Designing a minibinder against a ricin B lectin domain

The target is a ricin B lectin domain-containing protein from Streptomyces.

Target sequence: MAAVVAAAVFPTVTASPAAAQDSFKIKAFGRCVEVKDGSRQDGAPIQLYRCLDWDSQRFTFEDVGNGTVRIKTFAGKCLEVQDGSLLDGAPIVQGPCHDWRVDQEFAIVDLGNGEVGIENAGTLLWWTVEGRGIPAPIVQDPLDFHPGRFTLEY

Starting binder sequence: NKNIHMIKQLMELLKDDKEAYKQLDEFKEKFKNAKNEEEYKAIYEEYRKVLPKIKKKIKKKRREKR

The predicted pose of the binder on its target:
């Protein structure tokens, strides 16, 4: 009887649904959302930058169970609005995850053509890209004036 | 406490809606008096139940400014 040693360490990465579905990039204008400078610190903002194979450009969803998600960063933190602000232009930042923070909950809303809007559940404002630079901050604004249209790439 | 800060901002937007303002003030005080994460979580779960009505009122206020 022949013993077969299976060393299938890597063969399922591209074919494995779990690895491909666990994290994603958030894209706009051919660029990728990232945690600025790969920071693992509370308060670090997210921004649009050129797409790279960096962990800081990958995110996961945690389902909250009421039609919203928490958006987890590579550092194990949750996206939120800086200082819980309801102001237009307030930055989206990472902070410690809390399952009692309404500004860490986001609705992912189908906008058509494979694009989504991202609405903060606490402020009812939507992600948008501020300015034309590289990098460009991700901030919140009313949907009507500055609609952020993003794609999710698993 | 960021929930308190956010509730204060919502209260200002809804200051002319006496019922909503009072309800938000009650949640603000509950969060203010919470002593640990488990108490915050319980208050948060109550707050989530009223949020749909608050959200409708906020969205109406924002439409009236257009």
């Amino acid at each position: 009887m022949a013993a077969v040693v299976a060393a299938a360490v890597f063969p399922t990465v591209t074919a494995s649904p779990a690895a491909a579905q666990d994290s994603f990039k958030i894209k706009a204008f051919g660029r990728c959302v990232e945690v600025k400078d790969g920071s693992r610190q509370d308060g670090a903002p997210i921004q649009l930058y050129r797409c790279l194979d960096w962990d800081s450009q990958r995110f996961t969803f945690e389902d909250v169970g009421n039609g919203t998600v928490r958006i987890k960063t590579f550092a194990g933190k949750c996206l939120e609005v800086q200082d819980g602000s309801l102001l237009d232009g307030a930055p989206i930042v990472q902070g410690p995850c809390h399952d009692w923070r309404v500004d860490q909950e986001f609705a992912i809303v189908d906008l058509g053509n494979g694009e989504v809007g991202i609405e903060n559940a606490g402020t009812l404002l939507w992600w948008t890209v501020e300015g034309r630079g590289i990098p460009a901050p991700i901030v919140q604004d009313p949907l009507d004036f500055h609609p952020g249209r993003f794609t999710l790439e698993y | 406490n960021k929930n308190i800060h956010m509730i204060k901002q919502l209260m200002e937007l809804l200051k002319d809606d006496k019922e909503a303002y009072k309800q938000l003030d009650e949640f603000k005080e509950k969060f203010k008096n919470a002593k640990n994460e488990e108490e915050y979580k319980a208050i948060y779960e109550e707050y989530r139940k009223v949020l749909p009505k608050i959200k409708k009122k906020i969205k109406k206020k924002r439409r009236e400014k257009r």

All structures and binding effects described here are inferred by computation, not observed in experiments.

Round 1 makes two swaps in the binder's third helix, K41A and R62Q, and the result ranks lower than the start. Each removes a positive charge. Neither design settles into a reliable position on the target, so there are no contacts to explain the drop or to divide it between the swaps.

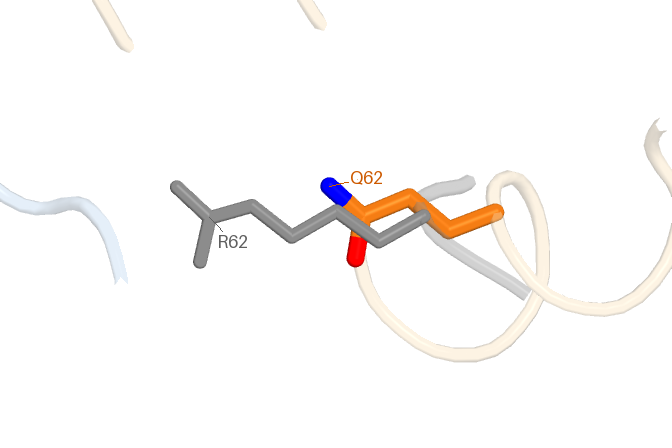
R62Q, with the old binder laid onto the new pose and no target residue near enough to draw; close-ups show old side chains in gray, new ones in orange and target residues in blue. In every panel, a dashed line is a polar contact in that particular model; a bond that most other predictions lack is treated as absent in the text.

Round 2 tries K22S in the second helix, and predicted affinity is about the same. The small serine finds no consistent partner on the target, which suggests that this position lies away from the interface. The starting sequence remains the best design so far.

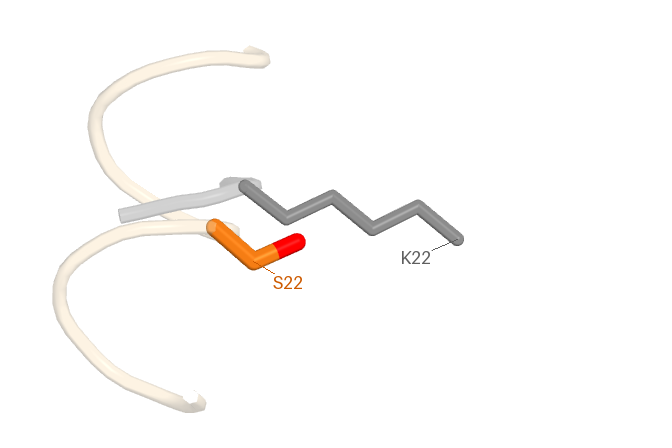
K22S, with no target residue near enough to draw.

Round 3 brings M6I, in the first helix, which is predicted to improve binding. The binder now takes up a defined position, with I6 resting against the target's G84, L86 and D103. Isoleucine is shorter and less flexible than methionine, and a compact, branched side chain may seat better against these loops. M6I is carried forward.

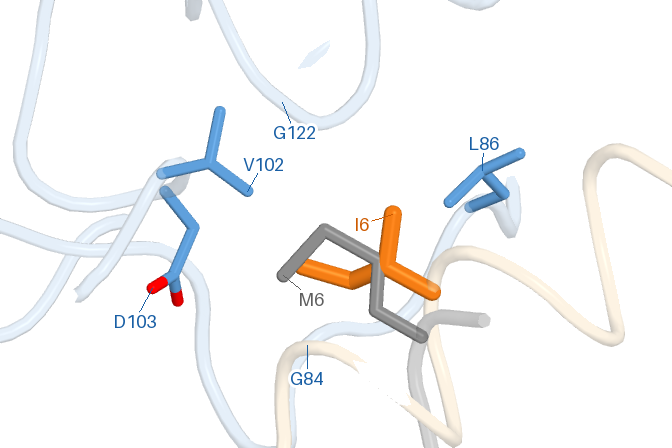
M6I with target residues G84, L86, V102, D103 and G122.

In round 4, N3S is inferior by the score. The binder's N3 hydrogen bonds to the backbone of the target's W100 and V102, and with serine there the binder's placement becomes uncertain. Serine can also hydrogen bond, but it probably lacks the reach and the paired donor and acceptor of asparagine's amide. N3 stays.

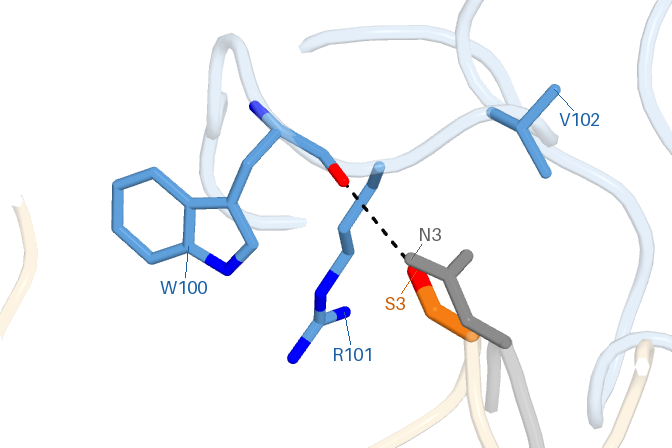
N3S with target residues W100, R101 and V102.

Round 5 tests I6L, and predicted affinity is lower. Leucine touches the target's G84, L86 and D103 as isoleucine does, and even adds G122, but the binder's Y44 loses contact with the target's R101. The two side chains differ only in where they branch, so the likely issue is shape: leucine may nudge the binder out of its best fit. I6 is retained.

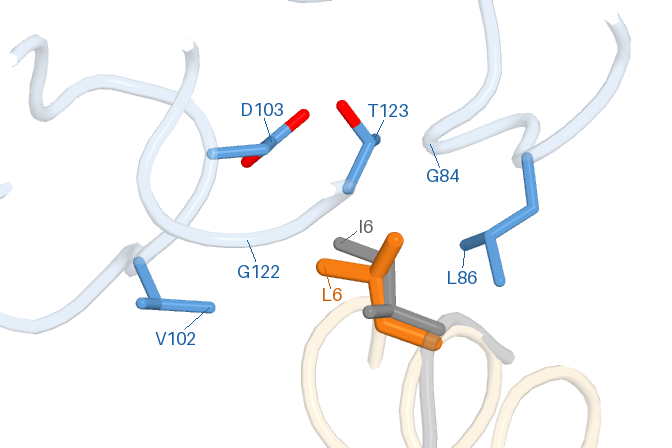
I6L with target residues G84, L86, V102, D103, G122 and T123.

Round 6 pairs Q9V with L10F in the first helix, and the pair is predicted to impair binding. Before the swaps, the binder's Q9 hydrogen bonds to the backbone of the target's G84 and L86 and lies along S85 and L86, while L10 also leans on L86. Afterwards the model cannot place the binder reliably. Valine's side chain cannot make those hydrogen bonds, a plausible cause, but this round does not separate the swaps. Neither is kept.

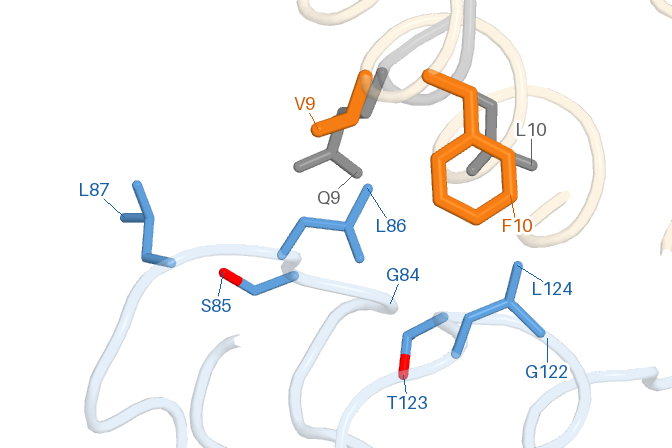
Q9V and L10F with target residues G84, S85, L86, L87, G122, T123 and L124.

Round 7 combines N3Q and I6R, and the design ranks far lower. It has no dependable placement, whereas N3 holds the target's backbone at W100 and V102 and I6 sits against G84, L86 and D103. Glutamine moves the amide out by one carbon, and arginine puts a long, charged chain where a compact hydrophobic one fits. Either could be responsible, and both are dropped.

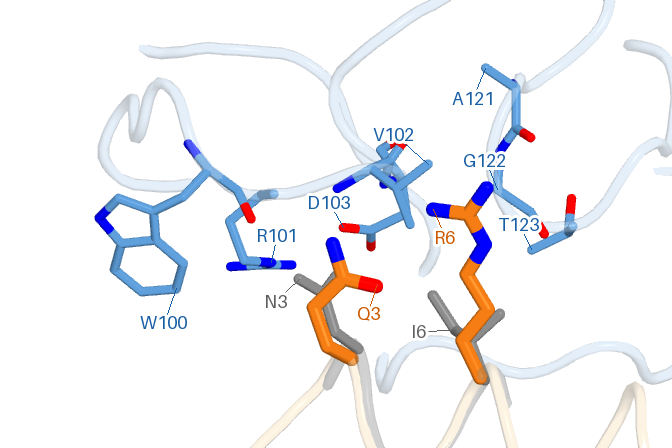
N3Q and I6R, laid onto the earlier design's pose, with target residues W100, R101, V102, D103, A121, G122 and T123.

Round 8 swaps Y40D in the third helix, which is superior by the score. Tyrosine and aspartate both touch the target's W100, so the local contact explains little. Elsewhere, the binder's Y47 now meets the target's V102, R48 meets E105, and R63 forms a salt bridge with D144. The binder's E37 no longer sits near the like-charged D99 of the target, though it gives up a hydrogen bond to W100, and I6 loses touch with the target's L86. Removing the bulky ring may let the third helix settle more favorably. Y40D joins M6I in the best design so far.

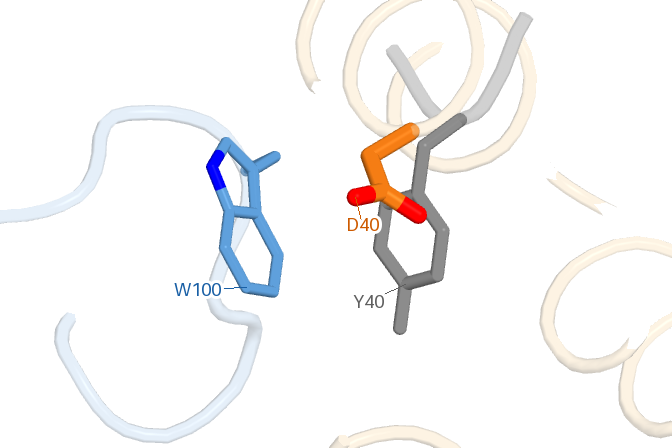
Y40D with target residue W100.

Round 9 turns to Y47N, in the same helix, and predicted affinity is much lower. Tyrosine lies against the target's V102, which the smaller, polar asparagine only grazes. The binder also loses the contacts of Q9 with the target's S85 and of R48 with E105, and the salt bridge to D144 passes from binder R63 to R66. The ring seems to support the fit well beyond its own neighborhood, and Y47 stays.

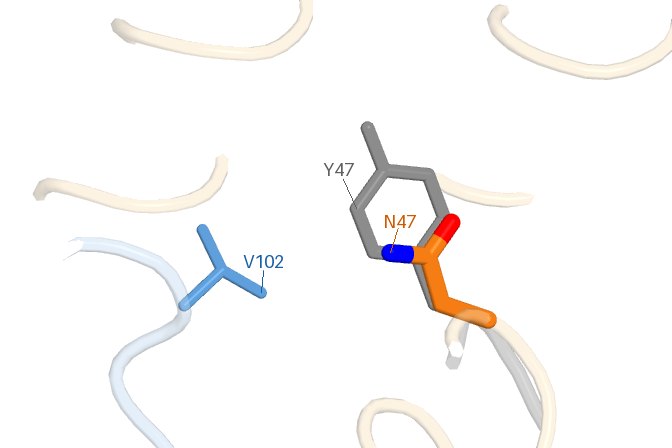
Y47N with target residue V102.

Round 10 tries Y47L, which is predicted to diminish binding sharply. Leucine, too, hardly reaches the target's V102, and the binder's N3 stops nestling against that residue. Since a hydrophobic replacement suffers as a polar one does, the position probably needs the length and broad face of tyrosine, and greasiness alone is not enough. The swap is discarded.

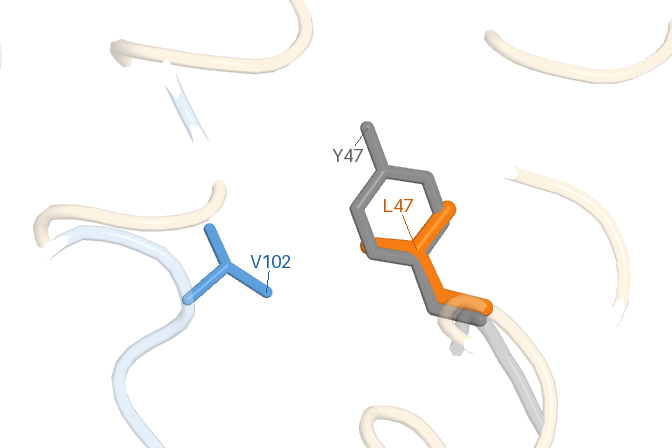
Y47L with target residue V102.

In round 11, K2I, at the beginning of the first helix, ranks higher. Lysine forms a salt bridge with the target's E80 and touches D83 and R101, but its positive charge sits close to that of R101. Isoleucine keeps both neighbors and adds G84, while the binder's Y44 gains contact with the target's D99. Relief from repulsion and a snugger fit apparently outweigh the lost salt bridge. K2I is carried forward.

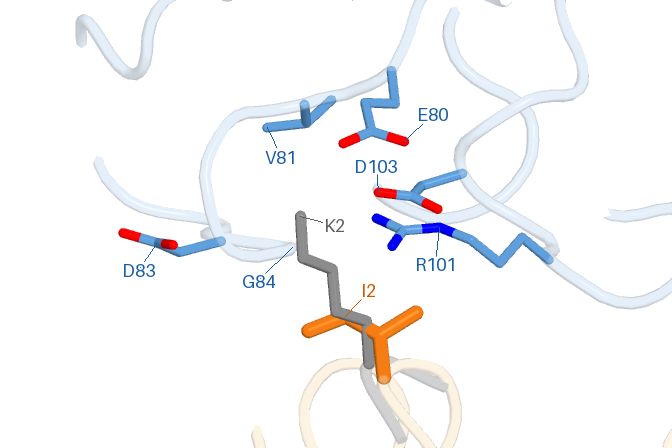
K2I with target residues E80, V81, D83, G84, R101 and D103.

Round 12 makes L10F together with I54L, and the pair is predicted to boost binding. Where leucine touches only the target's L86, phenylalanine also reaches G122 and T123. Position 54, in the third helix, has no lasting target contact with either side chain. Elsewhere, the binder's Y44 meets the target's R101, L51 meets G122, and R48 trades close packing with E105 for a hydrogen bond to T68.

The larger ring is the more obvious source of the gain, but I54L could act within the binder, and neither is tested alone. This result also casts suspicion on Q9V in round 6, although the surrounding sequence has since changed. Both swaps enter the best design so far.

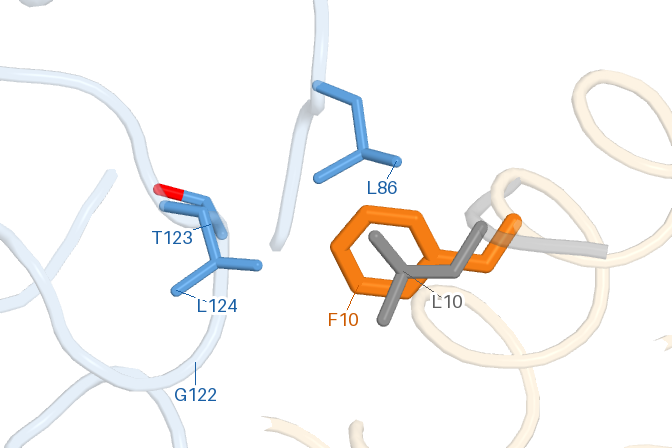
L10F with target residues L86, G122, T123 and L124.

Round 13 tests R48K in the third helix, and it is inferior by the score. Arginine forms a salt bridge with the target's E105 and hydrogen bonds to T68 and the backbone of G65. Lysine keeps only the salt bridge, and a new contact between the binder's Y44 and that same E105 does not make up the difference. Arginine's broad guanidinium group can serve several partners at once, which probably matters here beyond its charge. R48 is retained.

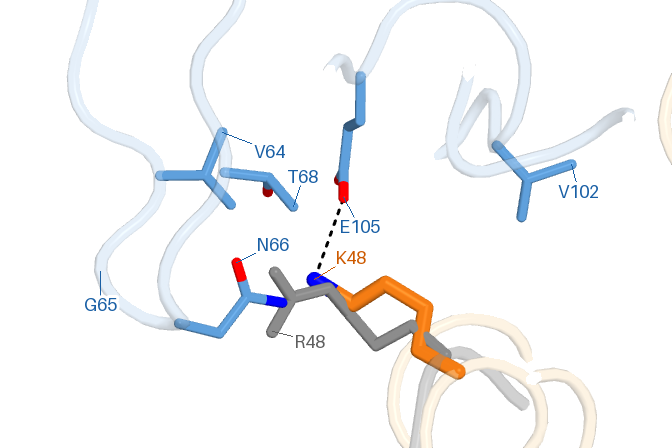
R48K with target residues V64, G65, N66, T68, V102 and E105.

Round 14 swaps R66Q at the binder's C-terminus, and predicted affinity is essentially unchanged. Arginine forms salt bridges with the target's D88 and D141 and rests on P142, while glutamine merely brushes P142 and L143. Salt bridges from a flexible, water-exposed chain end may be worth little, however convincing they look in a model. The best design so far keeps R66.

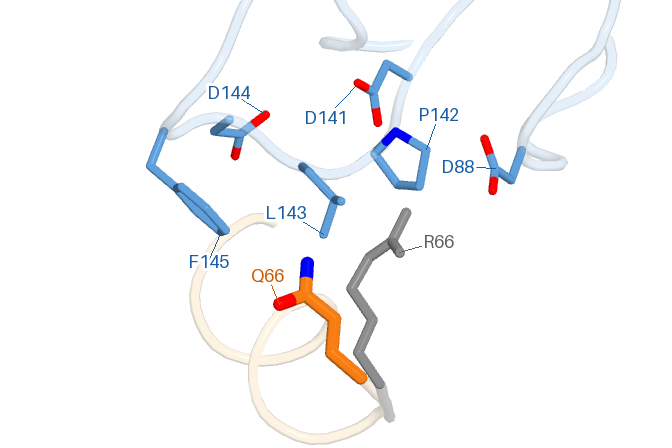
R66Q with target residues D88, D141, P142, L143, D144 and F145.

Round 15 tries L51I in the third helix, and it ranks about level. Isoleucine keeps leucine's contact with the target's L124 but loses G122, while the binder's K59 gains a salt bridge with the target's D144. These changes may offset each other, or the site may simply accept either hydrophobic shape. The swap is not adopted.

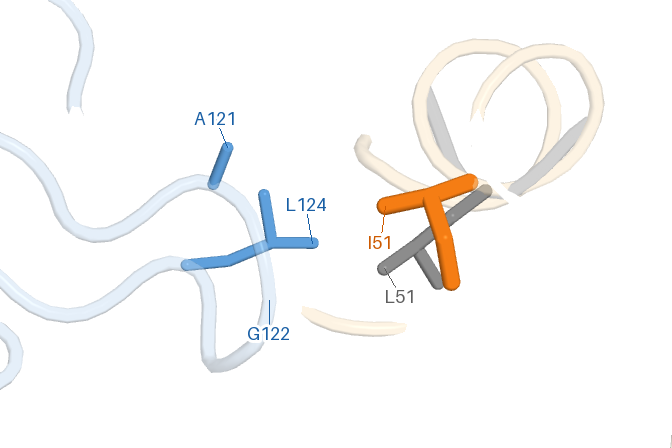
L51I with target residues A121, G122 and L124.

Round 16 combines E37L and Y47E, both in the third helix, and they are predicted to impair binding severely. The binder's E37 touches the target's W100 and Y47 covers V102, but the variant has no trustworthy placement. A charged glutamate is a poor partner for valine, and rounds 9 and 10 make the loss of tyrosine the likelier cause. The effect of E37L alone is unknown, and neither swap is kept.

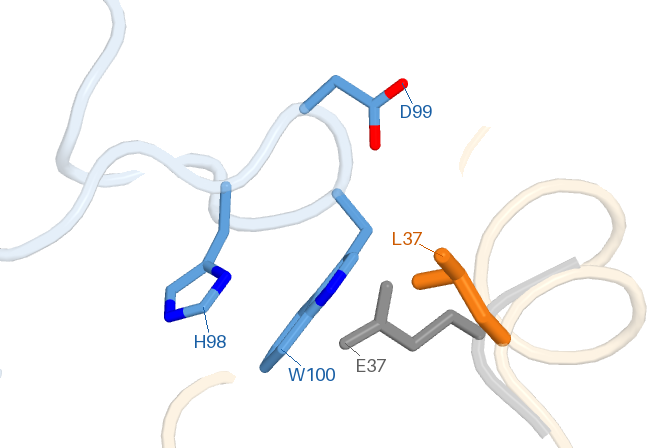
E37L with target residues H98, D99 and W100.

The best design overall is that of round 12, carrying K2I, M6I, L10F, Y40D and I54L. It ranks far higher than the start, and its interface is modelled with confidence.

Final binder sequence: NINIHIIKQFMELLKDDKEAYKQLDEFKEKFKNAKNEEEDKAIYEEYRKVLPKLKKKIKKKRREKR

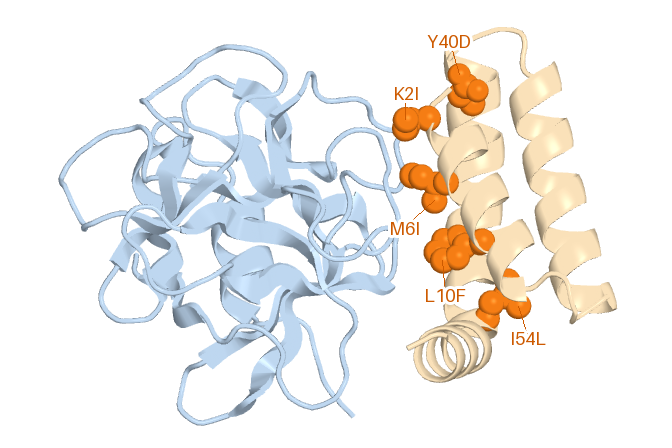
The whole final complex, with the target in pale blue, the binder in pale orange and side chains that differ from the start as orange spheres.

For this target, the predictions favor a binder whose first and third helices cover the target's loops at D83 to L86, D99 to D103 and G122 to T123. The first helix does best with isoleucine at binder positions 2 and 6, and with asparagine at 3 to hydrogen bond to the backbone of target W100 and V102. Glutamine at 9 for the backbone of target G84 and L86, and phenylalanine at 10 over L86, G122 and T123, also appear favorable, though they are tested only in paired swaps.

In the third helix, the predictions favor tyrosine at 47 against target V102, arginine at 48 for target G65, T68 and E105, and aspartate over tyrosine at 40 beside target W100. Leucine or isoleucine serves at 51 against target L124. The binder's Y44 spans target D99 to V102 and hydrogen bonds to E105, but is never varied. Binder positions 22 and 66 appear tolerant.

The predictions argue against a smaller side chain at 47, a shorter one at 3, and a lysine at 2 next to the target's R101. They also discourage treating similar residues as interchangeable at well-fitted sites, since leucine at 6 and lysine at 48 both lower predicted affinity.